# Reshaping a minibinder against a sigma-70 family factor

The target is a sigma-70 family RNA polymerase sigma factor from Eubacteriales. Its binding site is mostly helical, mixing aromatic and aliphatic side chains with charged ones, many of them acidic.

Target sequence: MIDENLQEDIHNRNPKTYDFLINEYSKLLWVIASGVLKNVGSREDIEDCVAESFTYLWEHPEKYDHKRGSIKSYLCLITKSRAIDKVRKINKRATLPYDEDLKAETDDIEEALLNKQIINDIYNFAKNLKQIDSEIFLLRYFYQLKPREIADKLNITAKEVSNRLYYSRKSLLTKIKL

Starting binder, a 65-residue design with three helices: DRREDLEELARLNFGFYQYIAAARRNPDPAESGRLFKEAVRLYFAAQRAIETKKITLEEAFRLLR

Modelled complex:
Amino acid sequence: MIDENLQEDIHNRNPKTYDFLINEYSKLLWVIASGVLKNVGSREDIEDCVAESFTYLWEHPEKYDHKRGSIKSYLCLITKSRAIDKVRKINKRATLPYDEDLKAETDDIEEALLNKQIINDIYNFAKNLKQIDSEIFLLRYFYQLKPREIADKLNITAKEVSNRLYYSRKSLLTKIKL
Amino acid sequence: DRREDLEELARLNFGFYQYIAAARRNPDPAESGRLFKEAVRLYFAAQRAIETKKITLEEAFRLLR
């Protein structure tokens, strides 16, 4: 019953579900990847392996079938397989690994830096809103609560949350160019 | 400084959700996967901050009040 609901949420790419999975299983998957990569891979290789495991689930969510095993067992299987593949790649490249990884990392850093500047601007905007509007905005966009979840947390109506979000977003767009 | 660390943690968490939302709406499977992987990297940066700075998302959330 609960596994069927989880499978549906995985198949629909529900963001809260993937947040939950990453939070619950990252340490376990790290241990598995670390065990396989320990003598060959760097910390970055281990992290990449774990990230790729969740990414595989995201890319192929329909391949998870709760009748074949738990999501925990499935993620462990993916991680072990990818860690073994990464060992093979590392052994093939054991001579001069300079430019391909640096190129990929450089592109990621440039994109992350641009996004961090926008995020900082939005965060500073949110801090300057009135107390309740600031709290609602940050809960919505920083913590990804839905309006009903915010309403429940703050003991106000979902309509009031939605109205306050509307005016806060309108104000944001007059102050920050995207 | 603890306040700056909590603010950075909040920004990393926000970035995670921005990237995962972008990944979800992108119709190209390869680009969707790339965006999702970026979200996971931000999540792990947040986890590193939690572990090394001994802070929590709950503390970061309280700071935003």

All structures and changes in binding described here come from computation, not experiment. Each variant is built from and compared with the incumbent, the best design so far. Target residues are labelled as such; all others belong to the binder.

## S32F

S32, in helix 2, hydrogen-bonds to target W58. The model's output for S32F is greatly impaired binding. The variant cannot be placed reliably, so its contacts are unknown. Phenylalanine lacks serine's hydroxyl and may also crowd the tryptophan.

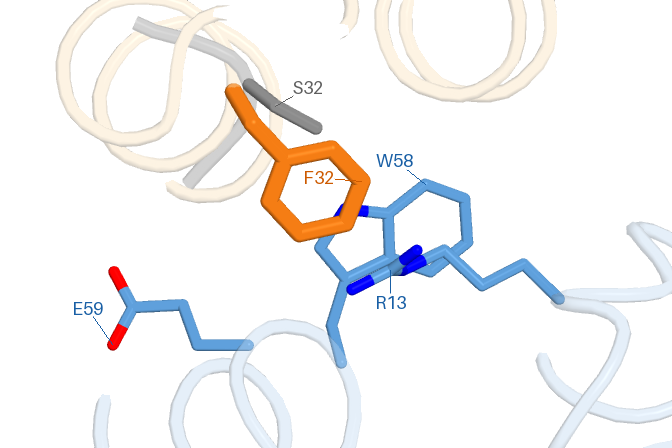
S32F on the incumbent's pose near target R13, W58 and E59, with the old side chain gray, the new orange and target residues blue. Only one of the repeated predictions is pictured each time, with dashes for its possible hydrogen bonds; the text goes by what most predictions agree on, which may be fewer bonds.

## A10Q, F36L and F44Q

A10, in helix 1, grazes target Y123 and F142. In helix 2, F36 rests against target Y18, F54, T55 and W58, and F44 against target E47, V50 and A51. This variant is predicted to reduce affinity. L36 keeps only target W58, Q44 hydrogen-bonds to the backbone of target E47, and Q10 finds no lasting partner. Lost hydrophobic packing is a likely cause.

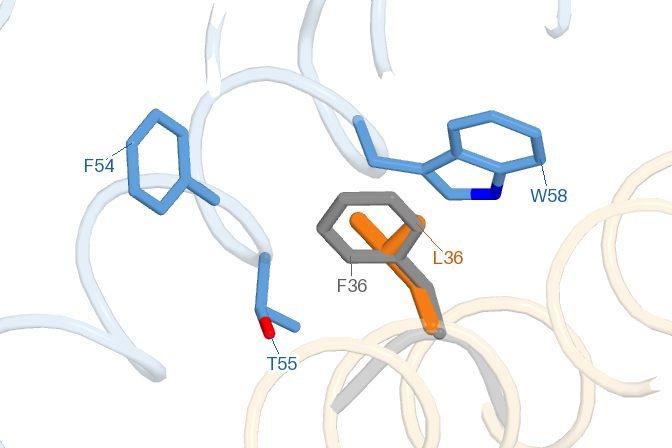
F36L on the new pose, with target F54, T55 and W58.

## L12A, S32I and R48F

L12, in helix 1, has no stable target contact. S32 bonds to target W58, and R48, in helix 2, forms a salt bridge with target E47. I'd call this set a predicted loser by a wide margin. I32 leans on target W58 without a hydrogen bond, while F48 meets target F142 and Y143 in a shifted pose. Y17, K37 and Y43 also lose polar interactions, which the new packing apparently cannot replace.

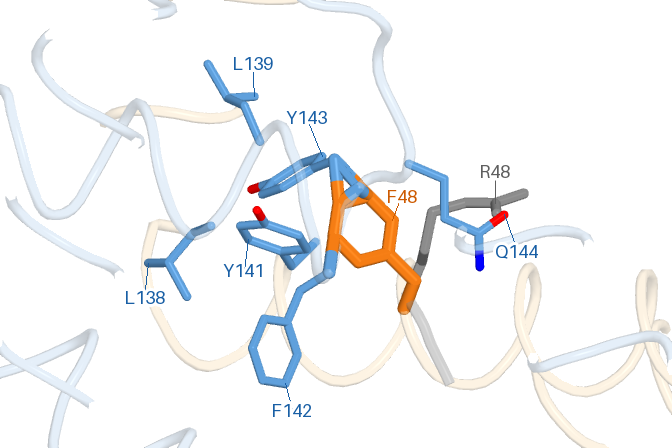
R48F on the new pose, near target Y141, F142 and Y143.

## E8T, F14Y and L64Y

In helix 1, E8 has no lasting partner and F14 lies against target I122, Y141 and F142. L64, in helix 3, touches target Y123 and L138. The predicted effect on binding is roughly null, so the incumbent stays. The pose moves and none of the new residues holds a steady contact, leaving the tolerance unexplained.

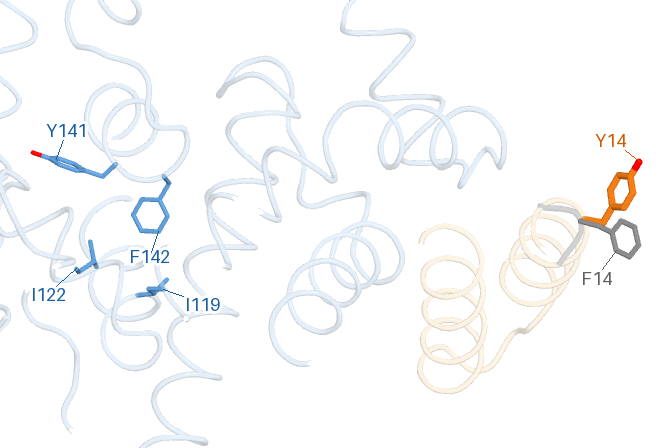
F14Y with target I119, I122, Y141 and F142.

## N13V, R24A and R65S

In helix 1, N13 hydrogen-bonds to the backbone of target F142. R24 does likewise with target N12 and R13 while lying against target P15 and W58. The terminal R65 pairs with target E135. Given these swaps, the model expects greatly diminished binding. A24 still touches target P15 and W58, but all those polar links vanish, which probably accounts for the cost.

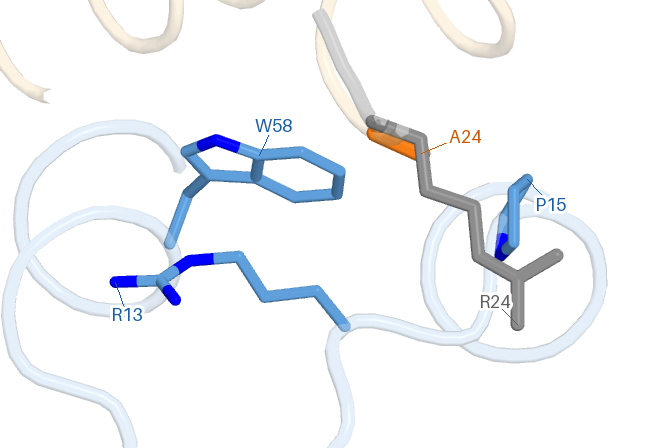
R24A on the new pose, with target R13, P15 and W58.

## E8D, Y19L and Q47W

Y19, in helix 1, hydrogen-bonds to target N115, whereas E8 and helix 2's Q47 lack steady partners. The model returns impaired binding. W47 reaches target K27 and W30, but neither D8 nor L19 engages. The added aromatic surface seems insufficient to offset the other changes.

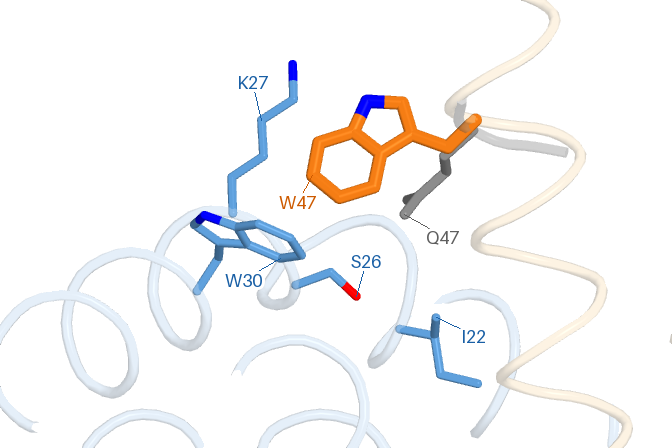
Q47W with target I22, S26, K27 and W30.

## A10S, L12V and Y19W

Along helix 1, A10 brushes target Y123 and F142, L12 has no regular partner, and Y19 bonds to target N115. In the modelled complex, this combination sharply reduces affinity. None of the new residues holds the target, and Y17 loses its hydrogen bond and packing with target D19. The damage may come partly from a shift in pose.

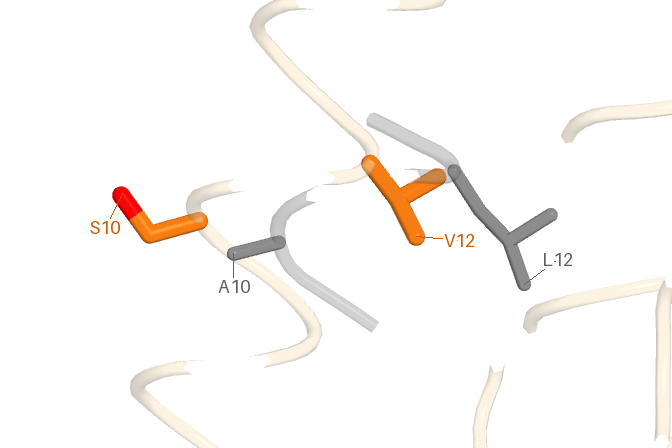
A10S and L12V on the new pose, with no target residue close enough to draw.

## R11A

R11, in helix 1, lies against target I119. I'd call R11A neutral for predicted binding, and it is not kept. Alanine gives up the contact and the pose adjusts, suggesting that this arginine contributes little.

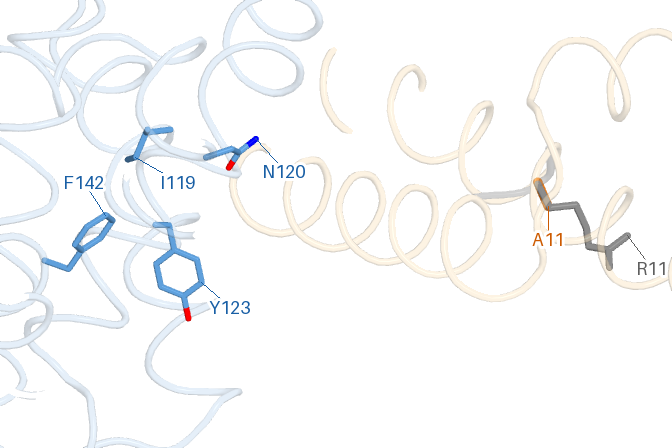
R11A with target I119, N120, Y123 and F142.

## A10L

A10 sits just within reach of target Y123 and F142. The computed effect of A10L is essentially null, leaving the incumbent in place. The pose shifts and leucine makes no persistent contact, so its extra carbons apparently add no useful packing.

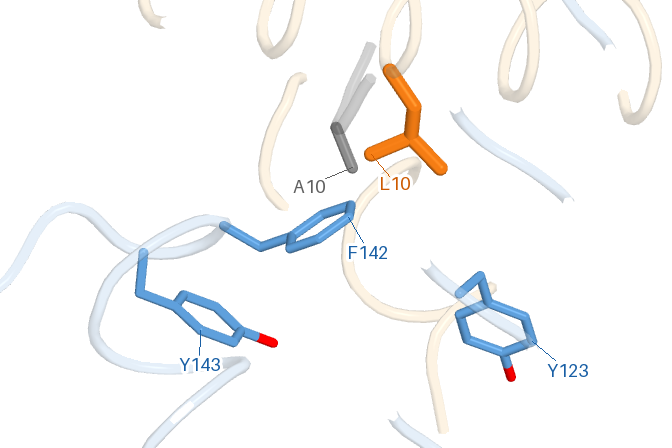
A10L with target Y123, F142 and Y143.

## L64I

L64 touches target Y123 and L138 from the end of helix 3. Given L64I, the model expects nearly unaltered binding, and leucine stays. Isoleucine loses those contacts, as tyrosine did, which suggests they are dispensable in this design.

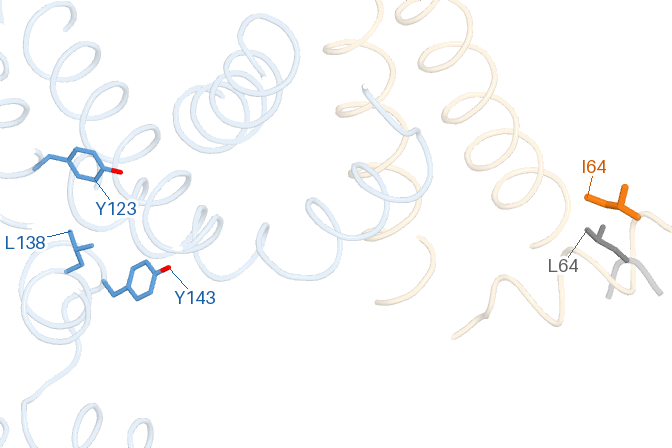
L64I with target Y123, L138 and Y143.

## R3M

R3, at the start of helix 1, has no stable contact with the target. The model's output for R3M is impaired binding. Methionine makes no contact either, so the interface offers no direct explanation. Weaker long-range attraction to the target's acidic residues is one possibility.

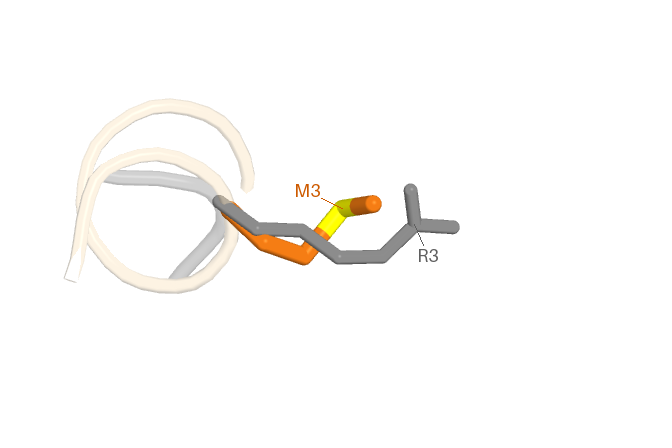
R3M on the new pose, with no target residue close enough to draw.

## F16Y

F16, in helix 1, rests on target D19 and I22. F16Y is predicted to enhance affinity, and the variant becomes the incumbent. Tyrosine preserves that packing and adds a hydrogen bond to target D19, probably helping because a hydroxyl suits the neighboring carboxylate. As the pose shifts, F44 trades target A51 for target S26 and W30, and I20 leaves target W58.

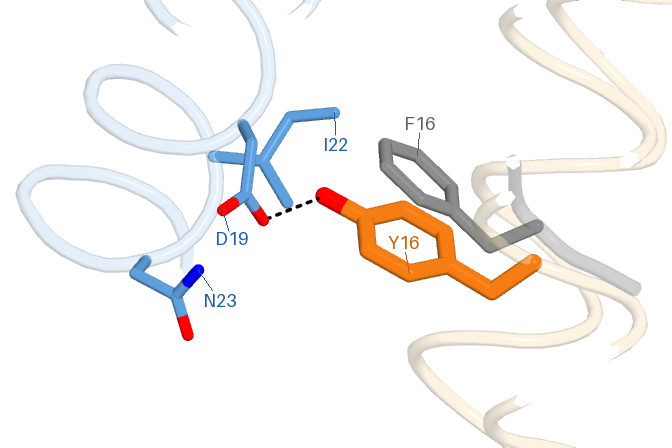
F16Y with target D19, I22 and N23.

## Y17H, R24V and F44R

Y17, in helix 1, touches target D19, and R24 bonds to the backbone of target N12 and R13. F44 now covers target S26, W30, E47 and V50. I'd call this variant a heavy loser in predicted binding. H17 moves to target Q144, V24 loses the backbone bonds, and R44 forms a salt bridge with target E47 but leaves target V50. The new charge pair seems unable to repay the losses.

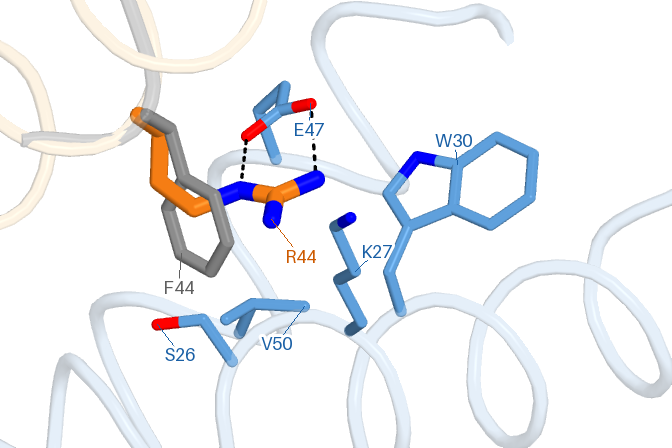
F44R on the new pose, with target S26, W30, E47 and V50.

## R24H, F36N and F44Y

R24 and F36 both contact target W58, F36 also meets target Y18, F54 and T55, and F44 lies by target E47 and V50. The predicted effect is strongly unfavorable. No trustworthy arrangement of the complex emerges. Shortening R24 and putting a small amide against aromatic rings are plausible causes, but the swaps cannot be separated.

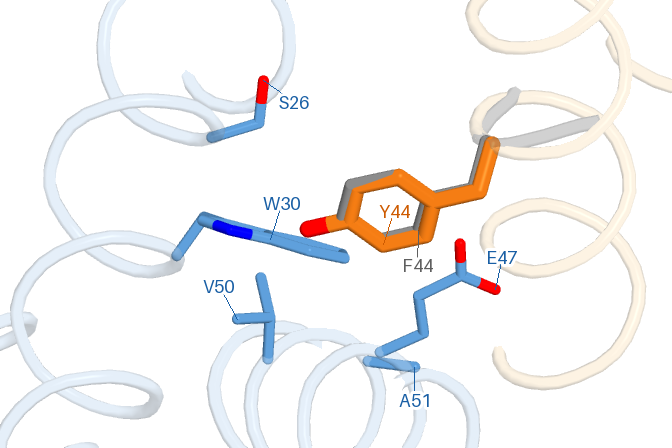
F44Y on the incumbent's pose, with target S26, W30, E47 and V50.

## Y19N, I20L and F44L

In the incumbent, Y19 no longer has a steady partner, its neighbor I20 touches target P15, and F44 spans target S26, W30, E47 and V50. Given these swaps, the model expects improved binding, and all three join Y16 in the new incumbent.

N19 skims target E111, L20 reaches both target P15 and W58, and L44 retains target E47 and V50. The shifted pose also brings R3 and L6 against target Y123, with R3 hydrogen-bonding to target N120. Better seating of helix 1 may explain the gain, though no single swap can claim it.

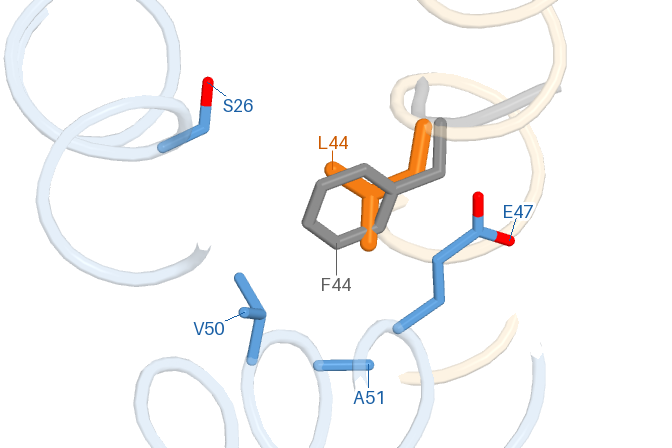
F44L on the new pose, with target S26, E47, V50 and A51.

## F14R

F14 now nestles among target I122, F137, Y141 and F142. The model returns impaired binding for F14R. Arginine finds no stable contact, and R3 and L6 come away from target Y123. Since tyrosine was tolerated in an earlier combination despite losing its contacts, the trouble may be introducing charge at a hydrophobic patch or disturbing the newer pose.

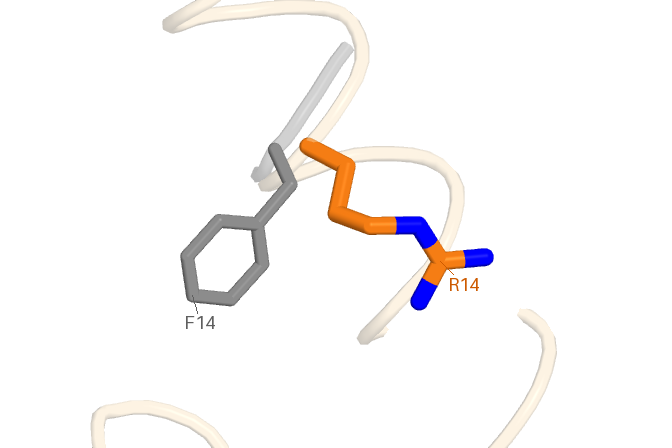
F14R on the new pose, with no target residue close enough to draw.

## F14M, Q18E and F61L

F14 occupies that same patch, Q18 in helix 1 touches target L114, and F61 in helix 3 covers target E135, L138 and L139. In the modelled complex, this variant reduces affinity. M14 keeps only target I122, L61 keeps only target E135, and E18 grazes target N115 and I118. Removing both rings probably thins the packing, although the added charge may also matter.

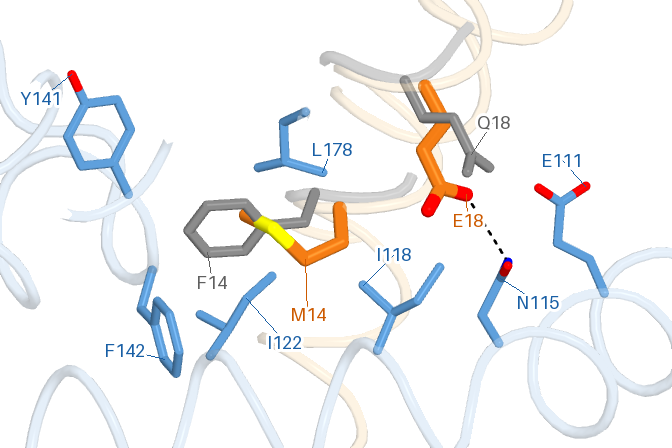
F14M and Q18E near target N115, I118, I122, Y141 and F142.

## N13F

N13 now hydrogen-bonds to target Q144 and to the backbone of target Y141 and F142. I'd call N13F a predicted loser. Phenylalanine holds no steady contact, and R3 and L6 again leave target Y123. The site likely favors a compact amide, whose hydrogen bonds neither this ring nor the earlier valine can supply.

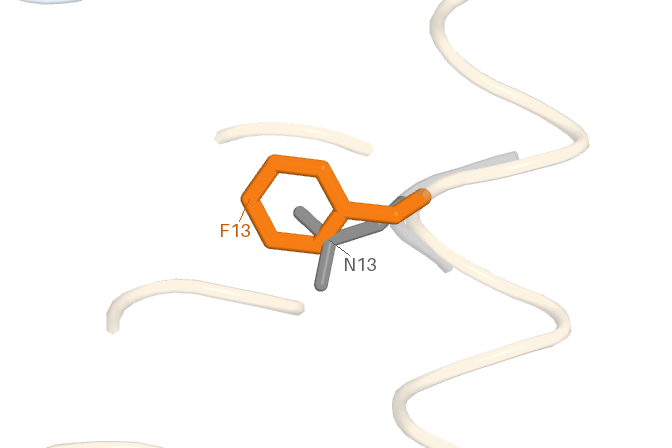
N13F on the new pose, with no target residue close enough to draw.

## The final design

The best design carries F16Y, Y19N, I20L and F44L. It is predicted to bind far better than the starting binder, with a confidently modelled interface.

Final sequence: DRREDLEELARLNFGYYQNLAAARRNPDPAESGRLFKEAVRLYLAAQRAIETKKITLEEAFRLLR

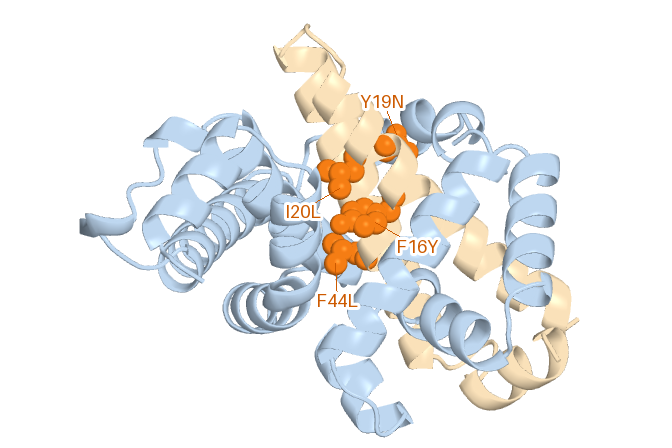
The final complex, with the target pale blue, the binder pale orange and side chains that differ from the start as orange spheres.

## What this target wants

The predictions favor precise hydrogen bonding along helix 1. The clearest cases are tyrosine at 16, facing target D19, and asparagine at 13, facing the backbone of target Y141 and F142. Arginine is preferred to methionine at 3. Arginine at 24 also appears valuable for reaching the target's backbone, although it is only ever replaced alongside other swaps.

They also favor hydrophobic side chains matched to each patch: an aromatic ring at 14 by target I122 and F142, and phenylalanine at 36 and 61. Leucine suits 20, against target P15 and W58, and 44, against target E47 and V50. Except at 14, this evidence comes from combined swaps.

The predictions tolerate the single swaps tried at 10, 11 and 64 in the starting design. They disfavor a bulky ring in place of serine at 32, positive charge at 14, and, more generally, trading a well-placed hydrogen bond for hydrophobic bulk.